A nanobody against serine acetyltransferase

The binder covers a patch of short strands and adjoining loops on serine acetyltransferase from Faecalibacterium prausnitzii, where exposed hydrophobic side chains lie among polar and charged ones. All structures and binding effects here come from a computer model, not from measurement.

Target sequence: MKLTYNKYNHIPLETNIGGGGRIPHLLGIVLSGKASIGEQCTIMHQVTIGVDELKNNKAPVIGNNVFIGAGAKIIGNITVGNNVVIGAGAIVTKSVPNGKTVVGINRIIEQSNG

Starting nanobody: QVQLQESGGGLVQAGGSLRLSCKASGILSNIVINTWYRQAPGKERELVALIMSSGMTHTVDSVKGRFTISRDNVQNTVYLEMNNLKPEDTAVYYCNAVDEDREVSYWGQGTQVTVSS

Structure prediction before any mutation:
């Protein structure tokens, strides 16, 4: 049995995580065992890194020196490059080139004719 | 037009200190993240430190305890205080600001930091 749980997190042993990383607040973190995370990454609390269950079983591949803000969701068969900043609460479903920043976007959804 | 201008770089001996400034000019909207990157010759540009609009800061392990990022919202200036500098800190330092409302980021032109042994 290679899953590592505490009552606050789901971080499987088989998740490939490079050295030198930090998890400043070990709370509410859910990682797919299929995910790959490079060296020197920081994962804030309430982060999910997982597969897109509706499409396939491939999980994100995350490069080195990435900062992942609190509440971010990184989902699917995507690549996040090196030195990327993922802002708090960001929903990341597309690959991100090296050195880029992803932030969340407020969207006001218009009601249909009502 | 928003423009970022770095200053405060220069030549310093190992063990020395510098303070970099990143001053924003123009009309700012909703800057949510300010970031310092650096690029040494032949290397990719690497993340060094960031500060979020909430005031939360992060510095990478290689500079933790030596570099401090801060922001003065009145002067629209972000600082990188660099202490106990080492030759491996030699790089061009770039500041970046992300405007969530406009969905753009802004980059400065960079300031050279050279640390001699």

Numbering runs sequentially along each chain, with no antibody scheme. At the start, the binder's I33, L47 and L50 rest on target V85, and its L50, M52, M56 and H58 surround target F67. From CDR3, V98 and E100 lie against target V103. The binder's framework hydrogen-bonds to target N65, N82 and N83, while its H58, T59 and D61 engage target R22. Each design modifies the current lead, initially this sequence, and is compared with it.

1. I33F with H58L gives a large predicted loss. In the lead, I33 of CDR1 sits on target V85, while H58 of CDR2 hydrogen-bonds to target R22 and leans on T42 and F67. Phenylalanine adds bulk and leucine cannot make that bond, but the model finds no reliable binding arrangement, so neither explanation can be checked.

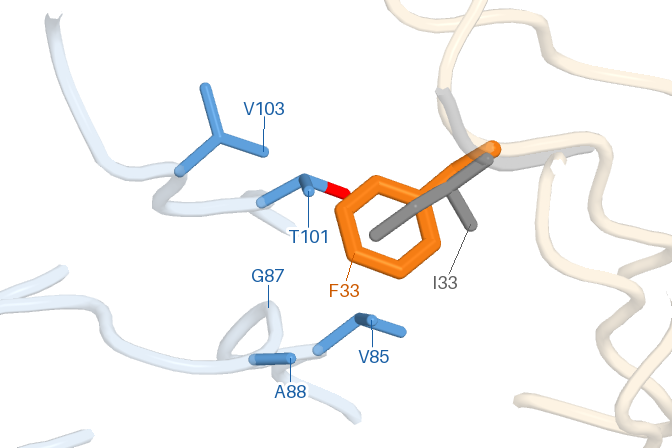
I33F laid onto the earlier design's pose near target V85, T101 and V103, with the old side chain gray, the new one orange and target residues blue. These views use one predicted model apiece and draw its polar contacts as dashes; the discussion ignores those that don't recur across predictions.

2. I33W with E100V underperforms badly in silico. The binder trades the isoleucine on target V85 for a much larger ring, and the CDR3 glutamate on target V103 for a short hydrophobic branch. Crowding at 33 is plausible, though the complex is too uncertain to show new contacts.

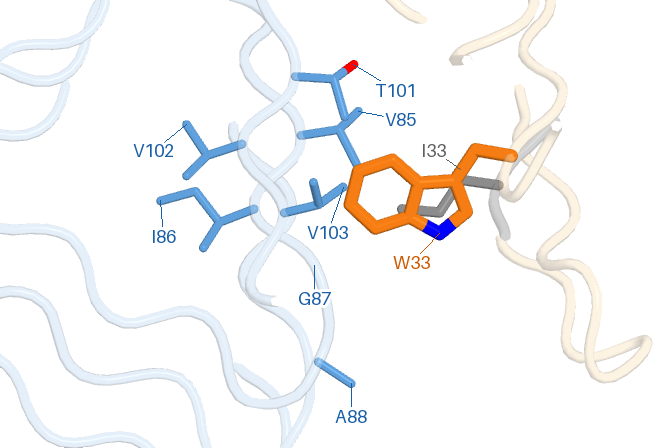
I33W beside target V85, T101 and V103.

3. T35F with H58M is computed to be strongly unfavorable. The binder's T35, in CDR1, only grazes target V85 and may lack room for a ring, while methionine gives up the polar imidazole that bonds to target R22. Again the binder cannot be placed with confidence.

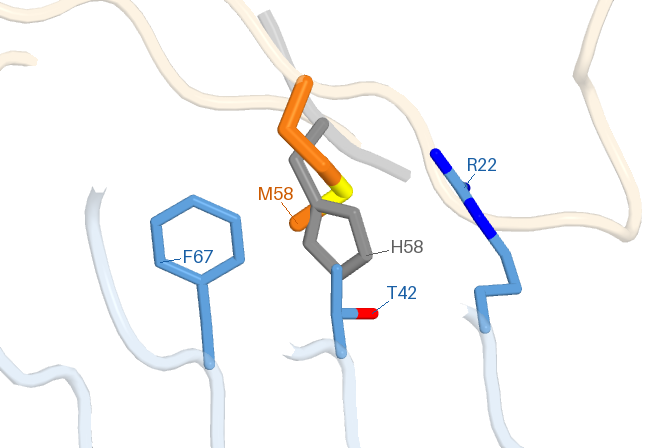
H58M near target R22, T42 and F67.

4. With T35I and L50N, the modelled interaction gets weaker. The binder's I35 now reaches target V85 properly, but in CDR2, N50 merely brushes target F67 where leucine covered both F67 and V85. Binder Y37 also loses its bond to the target N83 backbone, and binder M56 leaves F67. A polar amide is probably a poor cover for these hydrophobic residues.

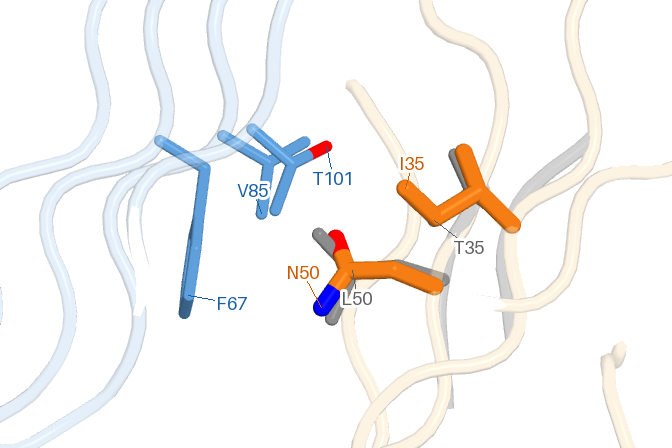
L50N and T35I with target F67, V85 and T101.

5. L50F with E100D brings a steep predicted loss. The leucine spanning target F67 and V85 becomes a rigid ring, and the acid lying on target V103 becomes one carbon shorter. Either could spoil the fit, and no dependable structure emerges to distinguish them.

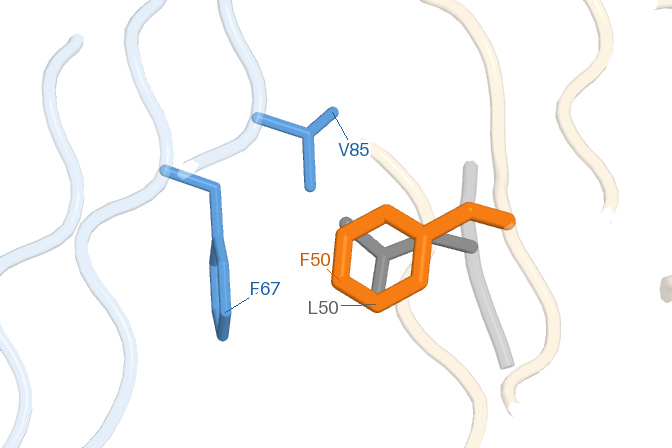
L50F beside target F67 and V85.

6. T35L with T59D underperforms in silico. Binder L35 settles against target V85, but binder I33 comes off it, suggesting that the two compete for one small surface. In CDR2, D59 keeps threonine's hydrogen bond to target R22, which uses the binder's backbone, and the added charge finds no salt bridge.

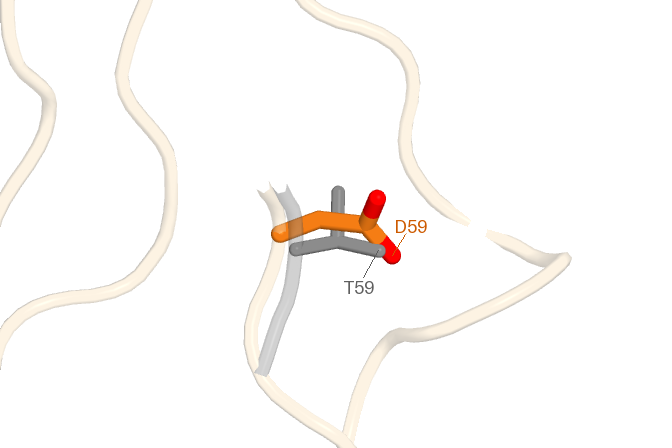
T59D, with no target residue close enough to be drawn.

7. H58N with S105D leaves the modelled interaction essentially unchanged. Asparagine preserves the bond to target R22 and the contact with F67, though it no longer rests on T42, and binder T59 loses its backbone bond to R22. At binder position 105 in CDR3, neither serine nor aspartate holds a steady contact. The starting sequence remains the current lead.

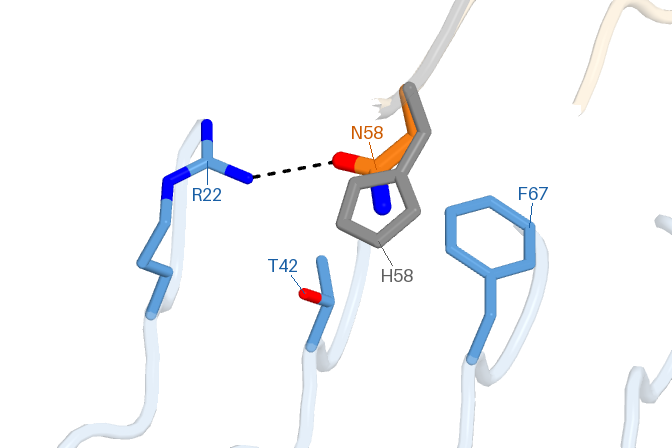
H58N with target R22, T42 and F67.

8. For I33T with H58Y, the predicted loss is large. Threonine offers target V85 less hydrophobic surface than isoleucine, and tyrosine puts a longer ring where histidine met target R22, T42 and F67. With no trustworthy placement of the binder, the cause stays open.

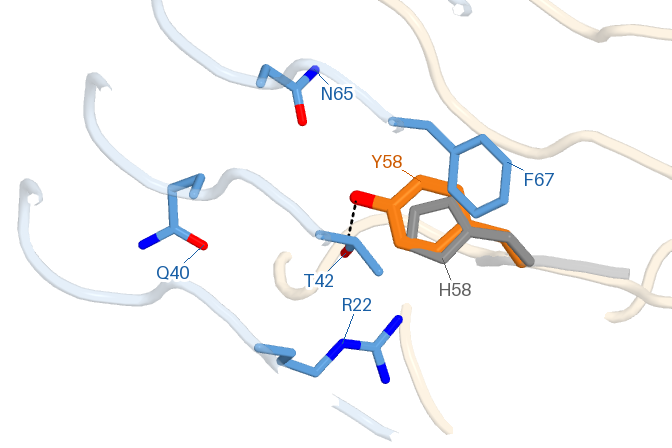
H58Y near target R22, T42, N65 and F67.

9. H58W with S105E outperforms the current lead in silico. Tryptophan still lies on target T42 and F67, but hydrogen-bonds to T42 instead of R22; its indole combines a broad face with a donor. Binder E105 forms a salt bridge with target K100, which neither serine nor the shorter aspartate made. Both may contribute, and both are carried forward in the new lead.

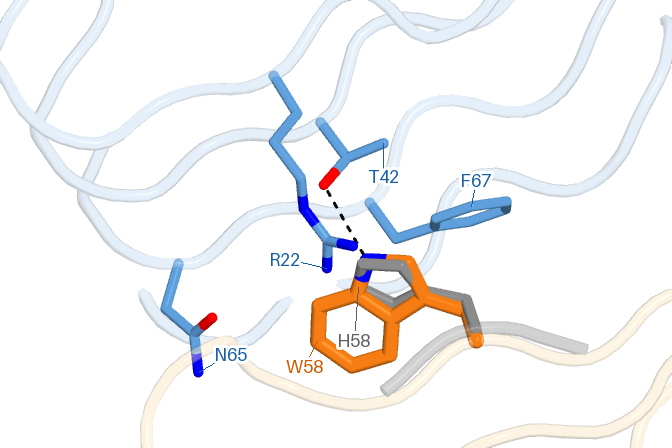
H58W with target R22, T42, N65 and F67.

10. V32P with M52E yields a predicted gain. In CDR1, proline sits against target V103, which valine only skimmed, and its ring may also steady the loop. In CDR2, glutamate barely reaches target F67, G87 and A88, whereas methionine rested on F67 and G87. The contacts suggest a benefit from proline and show none from glutamate, but the two are not separated. This becomes the current lead.

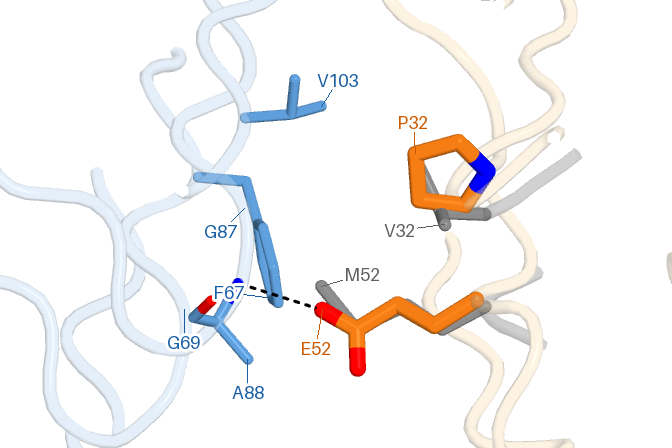
M52E and V32P with target F67, G87, A88 and V103.

11. With M56W and E105Y, the modelled interaction gets much weaker. Binder W56, in CDR2, keeps target F67 and adds M44. Binder Y105 replaces the salt bridge to target K100 with a hydrogen bond, rests on target I109 and E110, and makes backbone bonds to E110 and S112, while binder Y37 loses contact with target G99. The lost charge pair may matter, but the added contacts leave a drop this large poorly explained.

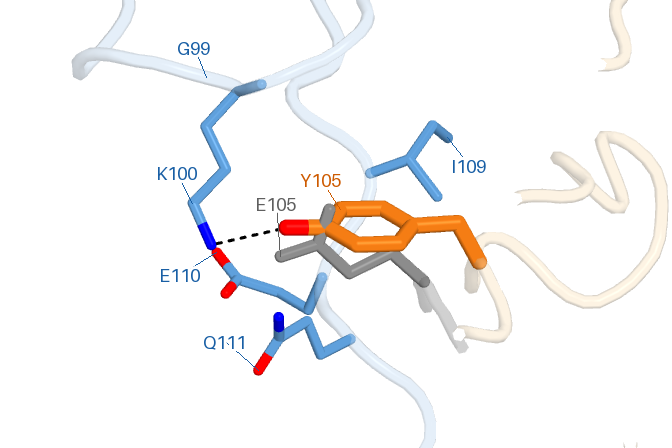
E105Y with target K100, I109 and E110.

12. W58H with E105D is computed to be unfavorable. The restored histidine still touches target T42 and F67 but lacks tryptophan's hydrogen bond to T42. Aspartate keeps the charge yet loses the bridge to target K100, presumably for want of reach. This supports the pair from design 9 without dividing the credit.

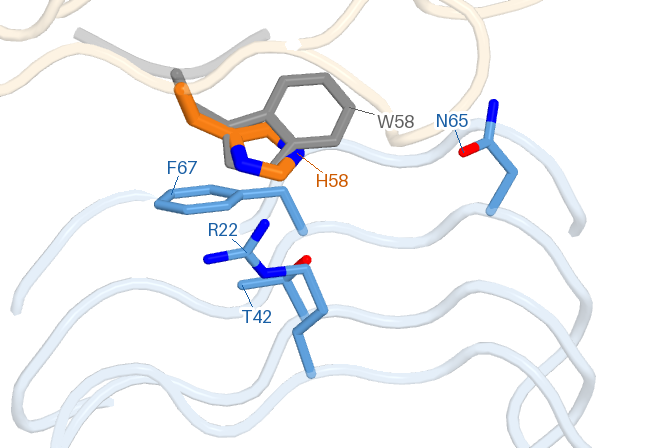
W58H beside target R22, T42 and F67.

13. I33V with L50I underperforms by a wide margin in silico. The smaller V33 leaves target V85 for T101 and V103, while binder I50 keeps leucine's partners, F67 and V85. Both substitutions are conservative, so the result hints that exact shape matters around target V85, although the contacts alone do not account for its size.

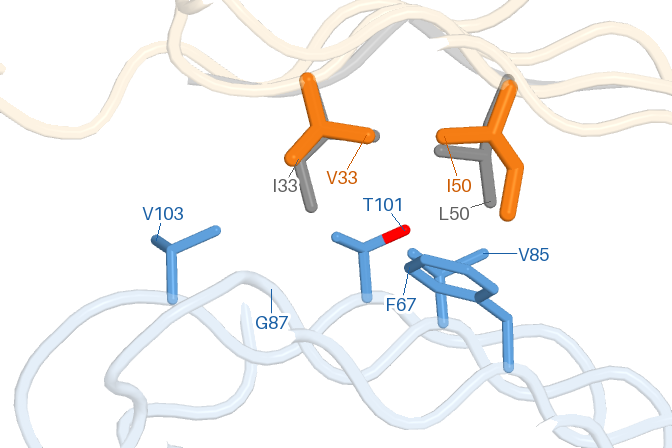
I33V and L50I with target F67, V85, T101 and V103.

14. E52Q with E105S produces a predicted loss. Binder Q52 stays at the margin of target F67 and A88, much as glutamate did, while S105 has no steady partner. Binder E44 gains a bond to target N82 and binder W58 gains contact with target R22, apparently too little to offset the missing salt bridge to target K100, the likeliest cause.

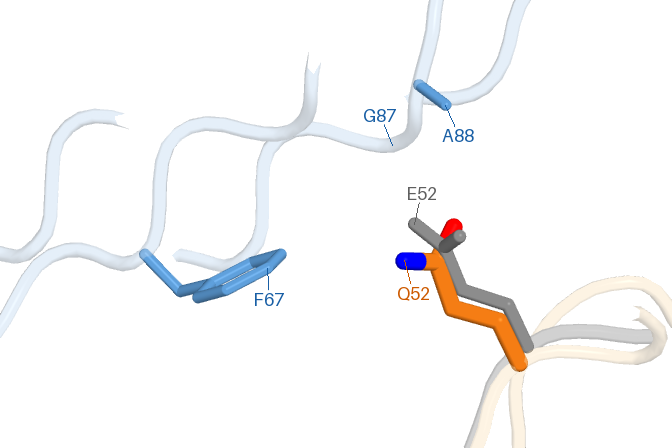
E52Q near target F67, G87 and A88.

15. The modelled interaction weakens with E52Y and T59S. Tyrosine makes the contact that glutamate hardly did, lying on target F67 and A88 and bonding to the A88 backbone, but binder M56 loses F67. Serine retains the backbone bond to target R22. The ring may simply take a neighbor's place on F67.

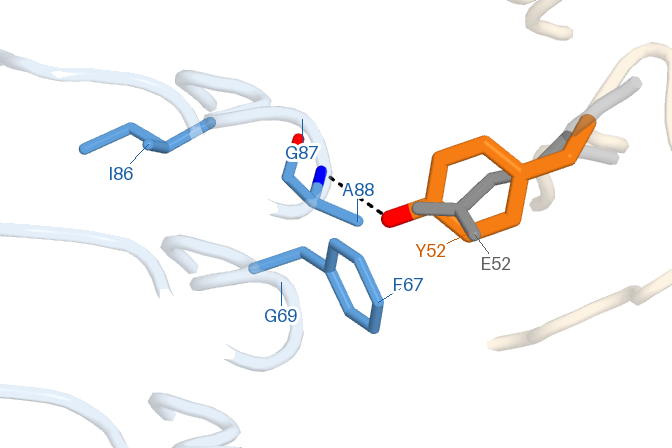
E52Y with target F67, G87 and A88.

16. T59W with E100Y is unfavorable in the calculation. Binder W59 keeps the backbone bond to target R22, and Y100 extends glutamate's contact with target V103 to target I105. Binder D61 no longer lies snugly against R22, though binder K64 also takes its like charge away from that arginine. These mixed changes do not clearly explain the outcome.

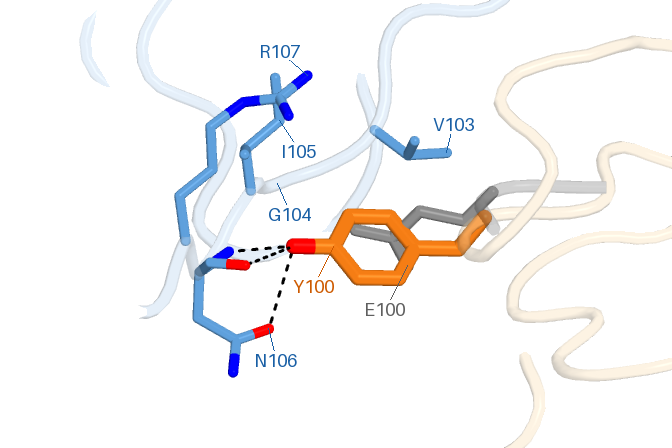
E100Y beside target V103, G104 and I105.

17. L50F with E52D underperforms in silico. Phenylalanine retains target F67 and V85, while aspartate loses even glutamate's slight contacts. Elsewhere, binder I33 lifts off target V85, and binder P32 and V98 lift off target V103. The bulkier ring may prop the surfaces apart, which would also fit design 5.

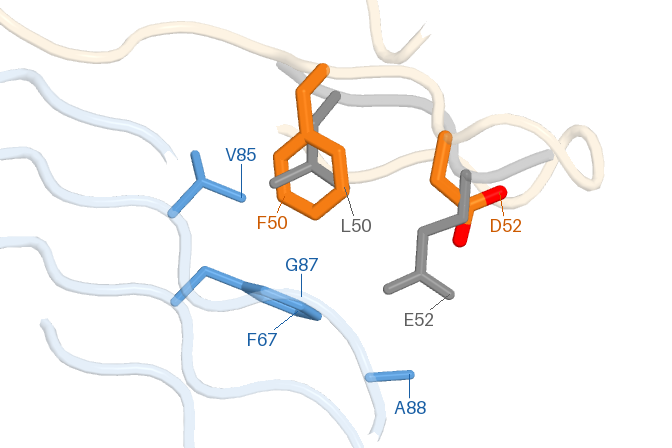
L50F and E52D with target F67, V85, G87 and A88.

18. E52F with E105K is computed to be highly unfavorable. Binder F52 rests on target F67, which glutamate only brushed. Lysine bonds to target T101 and the G99 backbone, but replaces the acid paired with target K100 with a like charge. Binder E44 gains a bond to target N82, while binder I33 loses target V85 and binder P32 and V98 lose target V103. Charge reversal and the weakened hydrophobic contact probably both count.

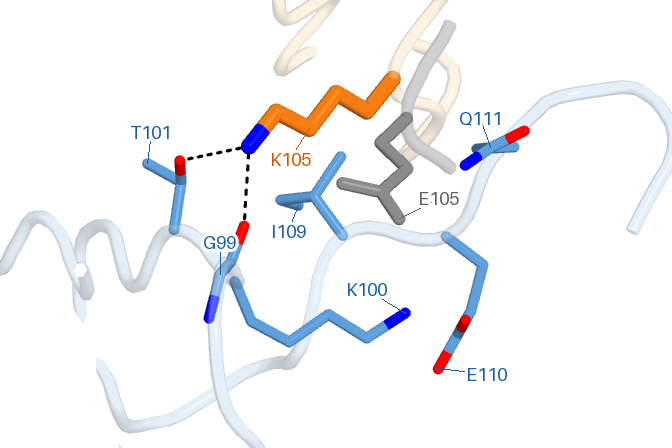
E105K near target G99, K100 and T101.

The best overall is design 10, carrying V32P, M52E, H58W and S105E. It far outperforms the starting nanobody in silico, although the predicted interface is only moderately confident.

Final sequence: QVQLQESGGGLVQAGGSLRLSCKASGILSNIPINTWYRQAPGKERELVALIESSGMTWTVDSVKGRFTISRDNVQNTVYLEMNNLKPEDTAVYYCNAVDEDREVEYWGQGTQVTVSS

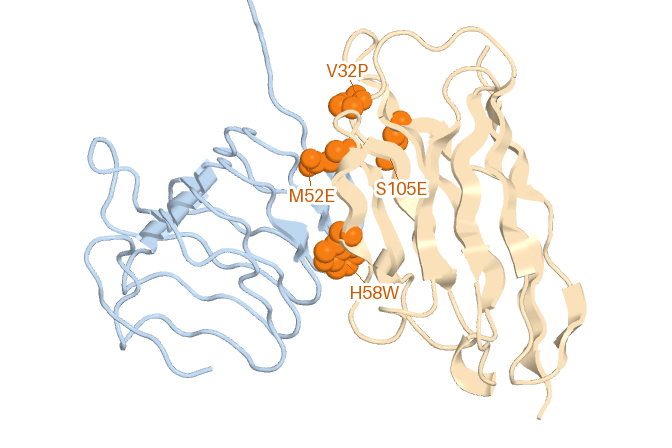
The final complex, with the target pale blue, the binder pale orange and the side chains that differ from the start as orange spheres.

For this target, the predictions favor closely fitted hydrophobic cover over F67, V85 and V103. The binder's I33, L47 and L50 supply it at V85, its L50, M56 and W58 at F67, and its P32, V98 and E100 at V103. At binder position 58, the preferred residue is tryptophan, which can both cover the surface and bond to target T42. At 105 it is glutamate, an acid long enough to reach target K100. Glutamate at 52 accompanies the best result, with no evident role in the contacts. Around this center, the binder's Y37, E44, R45 and L47 hydrogen-bond to target N83, and its T59 backbone and D61 carboxylate hold target R22.

The predictions argue against replacing binder I33 or L50, even conservatively, against enlarging T35, against aromatic rings at 52, and against shortening, neutralizing or reversing the acid at 105. Since substitutions always come in pairs, these preferences are inferences. Added contacts are no assurance of a predicted gain here, particularly when they come at the expense of existing ones.